The target was a bacterial peptidyl-prolyl cis-trans isomerase.

Target sequence: MKIKKGCEVTFHYELRDEKGELIDSTFGGEPVHYVHGEGELISGLEEFLEGEEPGFTARVTISPEDGYGVRTEDLVVYAEADNFDDSVELKVGEVVETEDPDGETIEFVITEIDGDKVFLDGNHPLADKTLDYKIEVLEVA

Starting nanobody, numbered sequentially along the chain: QLQLVESGGGLVQAGGSMRLSCAASRNIDDYVMGWHRQAPGKQRELVAKISDKGTAYADSVKGRFTISRDNTKNTVYLQMNSLKVEDTAVYYCAASDKGGENTYWGQGTQVTVSS

Structure prediction before any mutation:
Amino acid sequence: MKIKKGCEVTFHYELRDEKGELIDSTFGGEPVHYVHGEGELISGLEEFLEGEEPGFTARVTISPEDGYGVRTEDLVVYAEADNFDDSVELKVGEVVETEDPDGETIEFVITEIDGDKVFLDGNHPLADKTLDYKIEVLEVA
Amino acid sequence: QLQLVESGGGLVQAGGSMRLSCAASRNIDDYVMGWHRQAPGKQRELVAKISDKGTAYADSVKGRFTISRDNTKNTVYLQMNSLKVEDTAVYYCAASDKGGENTYWGQGTQVTVSS
């Protein structure tokens, strides 16, 4: 059965960055299950799986734009230290949550503290990375 | 409707290089373009794919083959380096629309790698 929108797909992947450093792998464990065409995978990867069958293997290279995005300075911001709950430990490397003007929760990493200013970075950890996938399709239903 | 014509095949010694071309009869911007091959007695297999989002390669050719395209000429290329006898096959150009509903195939070009 060929992969098309609505198919349930079971596959293994190994993800590395452009330097060859391992980011994640399902080999040796449980494979991934997803429904094709529902936005469950990053856009670039779904496109290359379309029309393939069980037993398909390939090395897929995805640009940052079609992966976890290009880094943007719009998500590098600061806030005053007194804007944080007293229970939050303010130190570099800690993850904090805040709300955008629409009320949506956003996670930021503290990158610098300068006096009473806390500098924050909301970019995905894999932003700007070229993604190198090794994939193996196991089942299509 | 979409016509694909391959060229550039022929006889080459092992270790050599060869470049295949695939000319499309119309704009290819919105297609996933690719190369497949079929050796005698084997099923057709993927060699490489390219779109505006990235590339994919079969493990057997990664690092030796490079797919590229020139959308202003509606042409896709396959640069084949470090050729091996097992690369001997008929090579087919393919174009898939992004819904995967239609796939268009060329008539193929023979590549023969001699030892």

Every structure and effect described here was predicted by a model, not measured.

The first variant combined S51N in CDR2 with K98E in CDR3 and was, by the model, far less likely to bind than the starting design. The binder's Ser51 had hydrogen-bonded to target Glu47, while its Lys98 lay against the same glutamate and formed a salt bridge. The variant could not be placed reliably on the target. A glutamate at 98 would turn attraction into repulsion, and asparagine might not reproduce the serine's bond, but the two effects could not be separated. The starting design remained the template for further swaps.

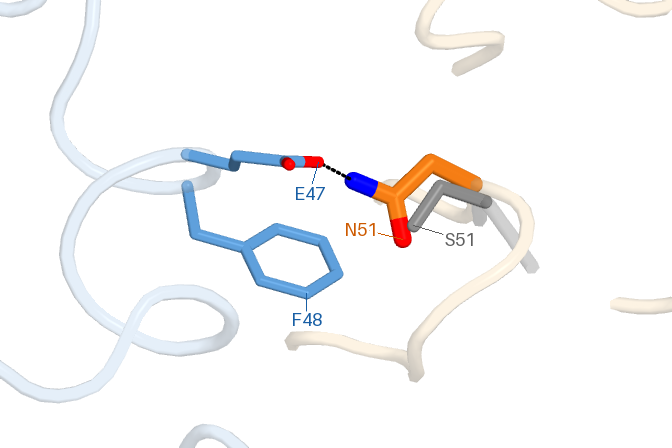
S51N beside target Glu47 and Phe48, with the old side chain in gray, the new one in orange and target residues in blue. Each close-up shows one of several predicted models, with close polar atoms joined by dashes; the text counts only contacts that most of the models share.

K49N, in CDR2, gave a large predicted loss. In the template, Lys49 rested against target Phe48, donated a hydrogen bond to that residue's backbone and formed a salt bridge with target Glu52. With asparagine there, no dependable complex emerged. The shorter, neutral side chain could not supply the charge and probably lacked the reach for the other contacts.

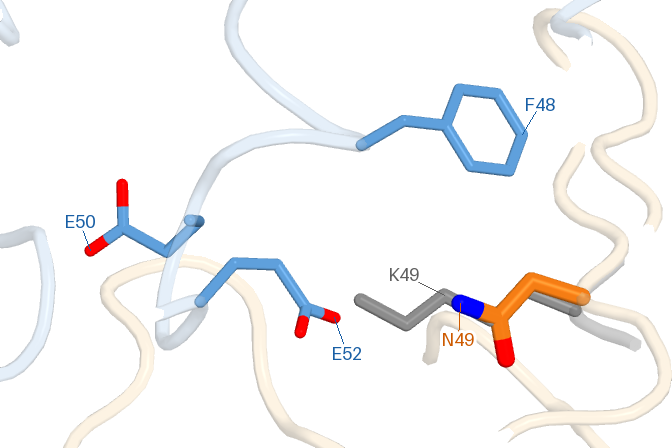
K49N with target Phe48, Glu50 and Glu52.

The swap Y57T, also in CDR2, left the predicted chance of binding about the same. The binder's Tyr57 had made a main-chain hydrogen bond with the backbone of target Arg59, and threonine kept it, which suggested that the aromatic ring added little. The binder's Lys62 now had its positive charge near that of Arg59, with no evident net cost. The swap was not carried forward.

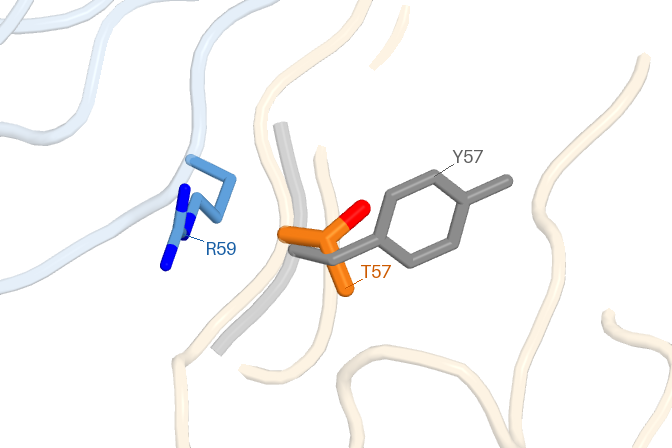
Y57T next to target Arg59.

With Y57L, the predicted effect was neutral. Leucine preserved the backbone bond to target Arg59, and binder Lys62 again sat near that arginine's like charge. Aromatic, small polar and aliphatic side chains had thus served about equally at position 57, as expected for a contact made through the main chain. The template kept its tyrosine.

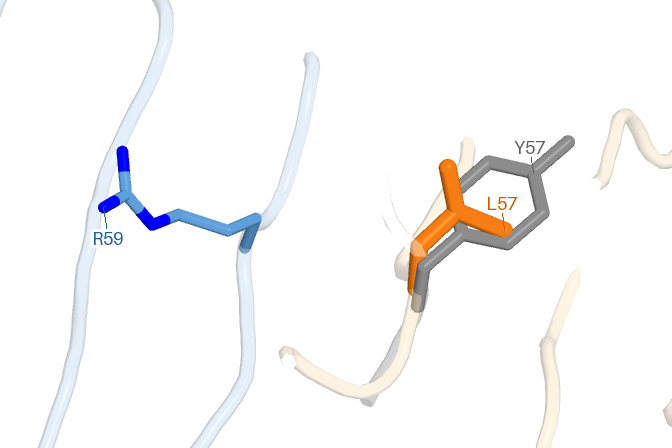
Y57L next to target Arg59.

K53R made the nanobody less likely to bind, by the model. The template's Lys53, in CDR2, had nestled against target Gly44, Glu47 and Asp66, an acidic patch that suits a positive side chain. Arginine retained the charge, yet the variant's position on the target was uncertain. Charge alone was apparently not enough, and the broad guanidinium group may have fitted less well than lysine's slim tip.

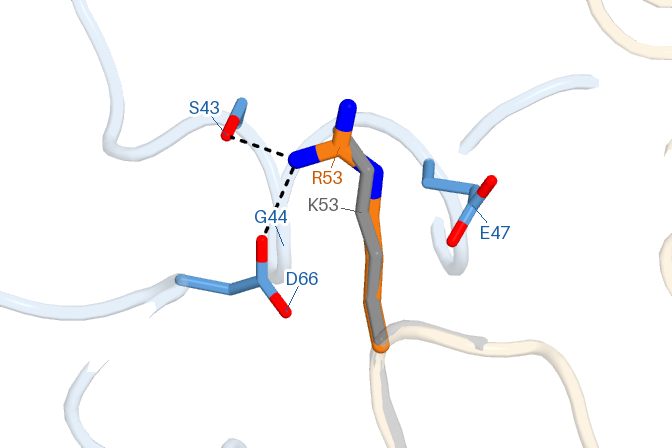
K53R among target Ser43, Gly44, Glu47 and Asp66.

Pairing A56Y with K98Y had a strongly negative predicted effect. The methyl group of binder Ala56 had been tucked against target Phe48 and Val60, and binder Lys98 had paired with target Glu47. The model found no convincing arrangement for the variant. Tyrosine may have been too large for the space at 56, and at 98 it could not form the salt bridge. Either change, or both, could have caused the loss.

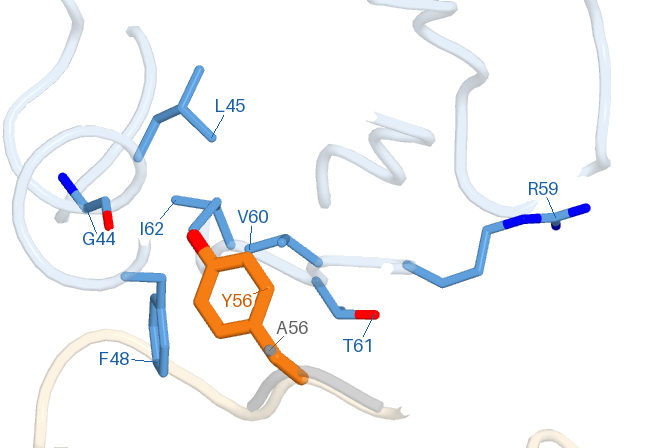
A56Y, with the variant laid onto the template's pose, near target Gly44, Leu45, Phe48 and Arg59 through Ile62.

G100K, in CDR3, brought neither a predicted gain nor a loss. The binder's Gly100 had only grazed target Glu50. A lysine might in principle have paired with that glutamate, but it made no persistent contact with the target. Placing an opposite charge nearby was not sufficient to create a salt bridge, and the template stayed as it was.

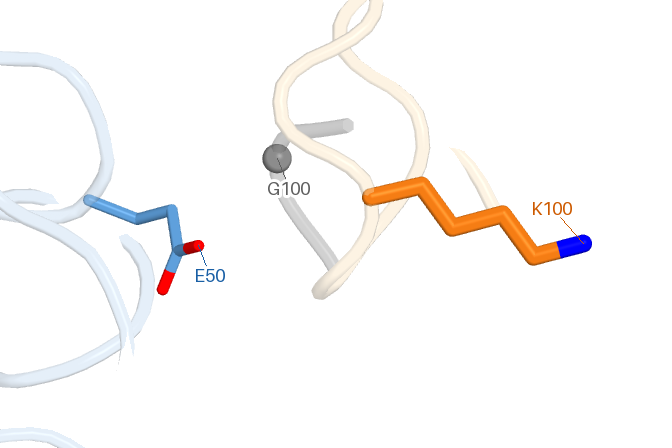
G100K near target Glu50.

The variant carrying K49R was much less likely to bind, according to the model. It had no trustworthy bound structure to compare with the contacts that Lys49 made to target Phe48 and Glu52. Since both neutral asparagine and positive arginine fared badly here, the site seemed to depend on lysine's particular geometry, with one compact amino group reaching both a backbone carbonyl and a carboxylate.

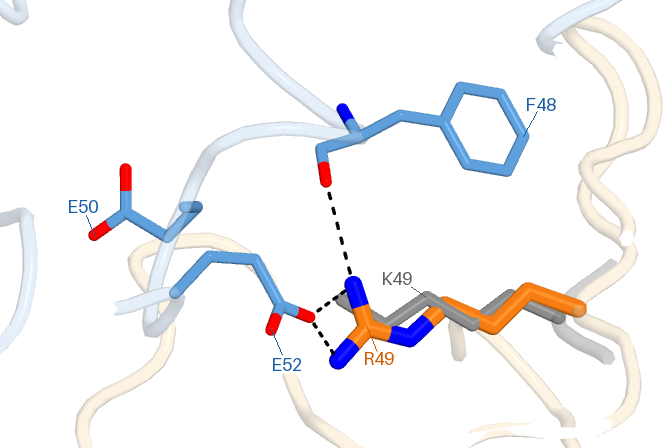
K49R with target Phe48, Glu50 and Glu52.

G54T and A56D together produced a large predicted loss. In the template, Gly54 lightly brushed target Phe48 and Thr61, while Ala56 sat against Phe48 and Val60. The variant could not be positioned with confidence. Pressing a charged aspartate against those two hydrophobic target residues would plausibly be costly, although threonine at 54 may also have contributed.

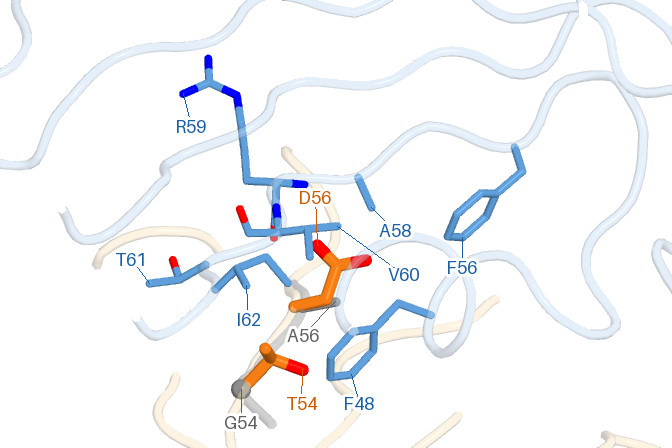
A56D and G54T, laid onto the template's pose, with target Phe48, Phe56 and Ala58 through Ile62.

For K49I with A56Y, the predicted effect was sharply negative, and no reliable complex was obtained. Isoleucine could replace neither the hydrogen bond from Lys49 to the backbone of target Phe48 nor its salt bridge to Glu52. Tyrosine again put a large ring where alanine had fitted against target Phe48 and Val60. Other swaps at 49 had been very damaging alone, so this result said little about position 56 itself.

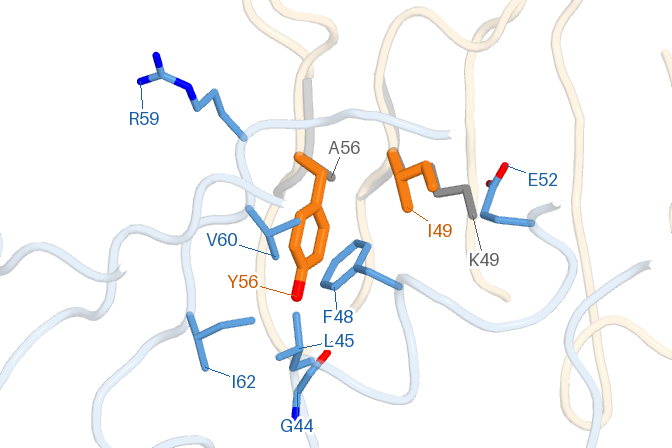
A56Y and K49I, laid onto the template's pose, with target residues including Phe48, Glu52 and Val60.

Combining D52E with G54A left the design far less likely to bind, by the model. The binder's Asp52 had been close to the like charge of target Glu47, and Gly54 had made only glancing contact with target Phe48 and Thr61. A longer acid might have increased the repulsion, or alanine might have disturbed the loop. Without a credible structure for the variant, the contacts did not explain why two modest swaps cost so much.

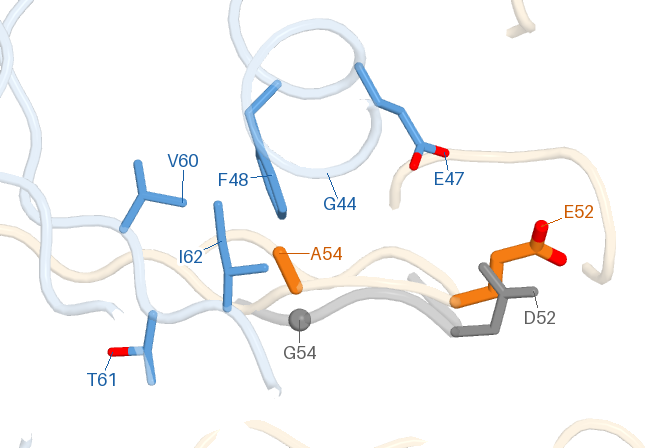
G54A and D52E with target Gly44, Glu47, Phe48 and Val60 through Ile62.

G54Y gave a predicted gain. Where glycine had hardly reached target Phe48 and Thr61, the tyrosine lay against Glu47, Phe48 and Val60, spanning the target's helix and a neighbouring strand. The ring probably covered hydrophobic surface that glycine had left open, and this apparently outweighed the loss of a contact between binder Val32 and target Glu47. Position 54 therefore did not require glycine, despite the earlier paired swaps. This variant became the template.

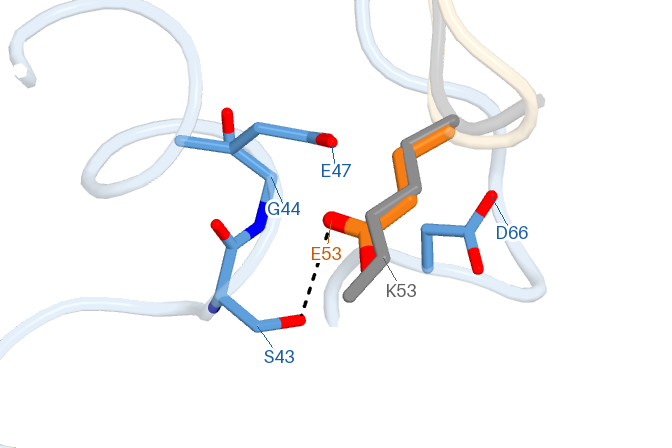
K53E among target Ser43, Gly44, Glu47 and Asp66.



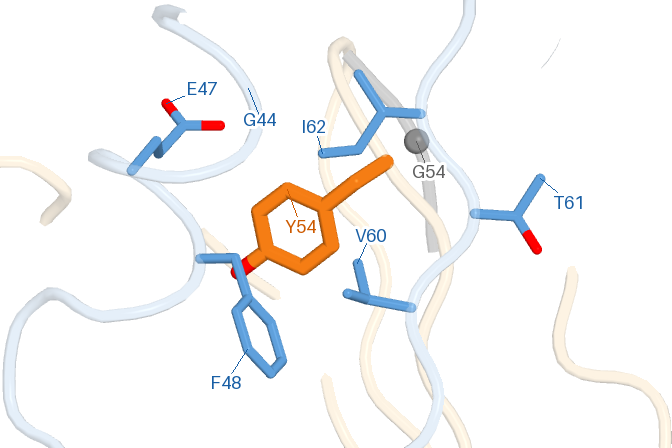
G54Y with target Gly44, Glu47, Phe48 and Val60 through Ile62.

K53E, tried on the starting design just before G54Y, had given a large predicted loss and was not kept. It put a negative charge where Lys53 had lain against target Gly44, Glu47 and Asp66, and the model could not settle on a complex. Repulsion from the two acids would explain why glutamate fared even worse than arginine at this position.

Y54F and T103D, made together on the Tyr54 template, had a positive predicted effect. Phenylalanine kept the contacts with target Glu47, Phe48 and Val60, so the tyrosine hydroxyl was not needed for them. Position 103, in CDR3, had no lasting contact with the target as either threonine or aspartate. The contacts did not explain the gain, and neither swap could be credited alone. Both were carried forward into the new template.

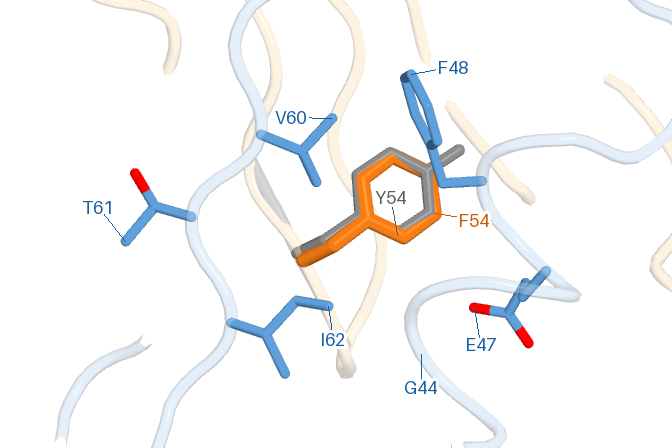
Y54F with target Gly44, Glu47, Phe48 and Val60 through Ile62.

The swap F54G made binding much less likely, by the model. The ring's contacts with target Glu47, Phe48 and Val60 gave way to glycine's faint touch on Phe48 and Thr61. The binder's Lys53 gained a salt bridge to target Asp66, but that did not compensate. Because Asp103 was still present, this variant isolated the importance of the side chain at 54. The template kept Phe54.

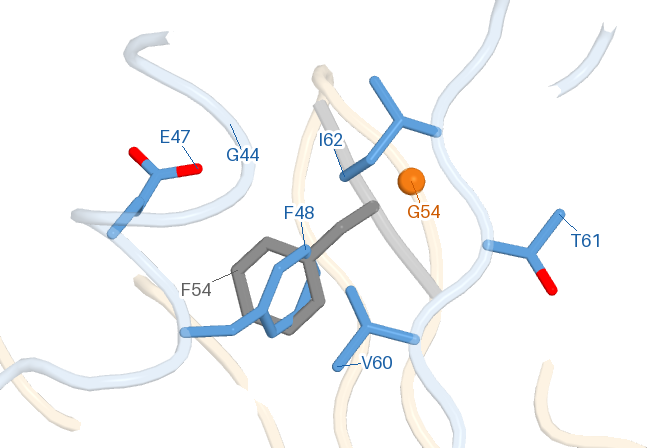
F54G with target Gly44, Glu47, Phe48 and Val60 through Ile62.

Y57P with G100N resulted in a large predicted loss, leaving no well-defined complex. The binder's Tyr57 had bonded through its backbone to target Arg59, whereas Gly100 had merely skimmed target Glu50. Proline has no backbone amide hydrogen and restricts the chain's shape, so it could have broken the pairing that threonine and leucine preserved. A contribution from asparagine at 100 could not be excluded.

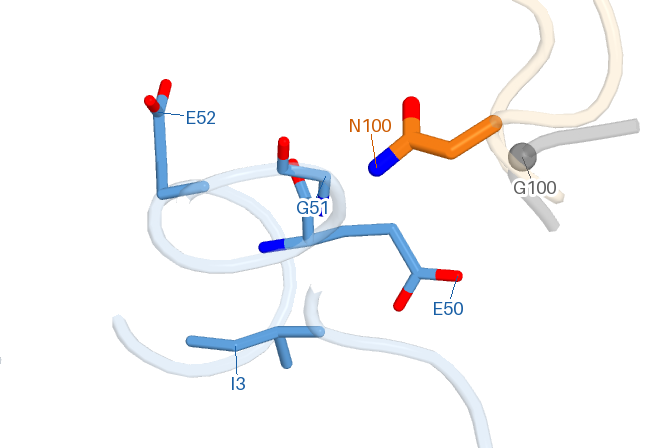
G100N with target Ile3, Glu50, Gly51 and Glu52.

For Y57E with G100A, the predicted effect was negative. The binder's Glu57 retained the backbone bond to target Arg59, and Ala100 touched target Glu50 as lightly as glycine had, so the contacts did not account for the loss. Extra negative charge facing an acidic target was one possible cause, but neither swap was tested alone, and neither was kept.

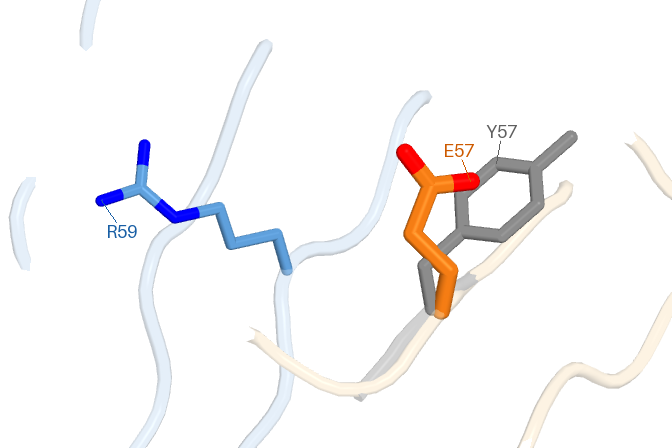
Y57E next to target Arg59.

The best design overall was the template carrying G54F and T103D relative to the start. By the model it was far more likely to bind than the starting nanobody, and its interface was predicted with moderate confidence.

Final sequence: QLQLVESGGGLVQAGGSMRLSCAASRNIDDYVMGWHRQAPGKQRELVAKISDKFTAYADSVKGRFTISRDNTKNTVYLQMNSLKVEDTAVYYCAASDKGGENDYWGQGTQVTVSS

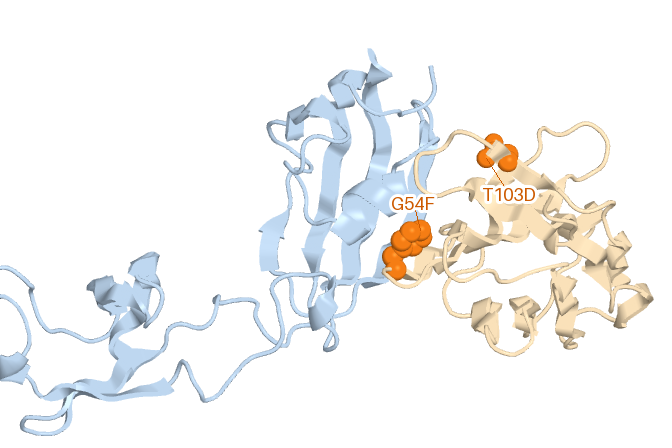
The whole final complex, with the target in pale blue, the binder in pale orange and the side chains changed by G54F and T103D as orange spheres.

The predictions favored an interface carried mainly by CDR2, with an aromatic ring at binder position 54 lying against target Glu47, Phe48 and Val60. They favored lysine specifically at 49, facing target Phe48 and Glu52, and at 53, facing target Gly44, Glu47 and Asp66. The best design also kept a small Ala56 against target Phe48 and Val60, along with Ser51 and Lys98 as polar partners for target Glu47, although these three were only changed in paired swaps. Binder residues 55 and 57 bonded through their backbones to target Thr61 and Arg59, and tyrosine, threonine and leucine all served at 57. In the framework, Leu46 contacted target Phe56 and Asp59 formed a salt bridge with target Arg59, but neither was varied.

The predictions argued against removing the ring at 54, against replacing Lys49 or Lys53 even with arginine, and against an acid at 53. With less certainty, because the evidence came from paired swaps, they also disfavored bulk or charge at 56, proline or glutamate at 57, glutamate at 52 and loss of the positive charge at 98.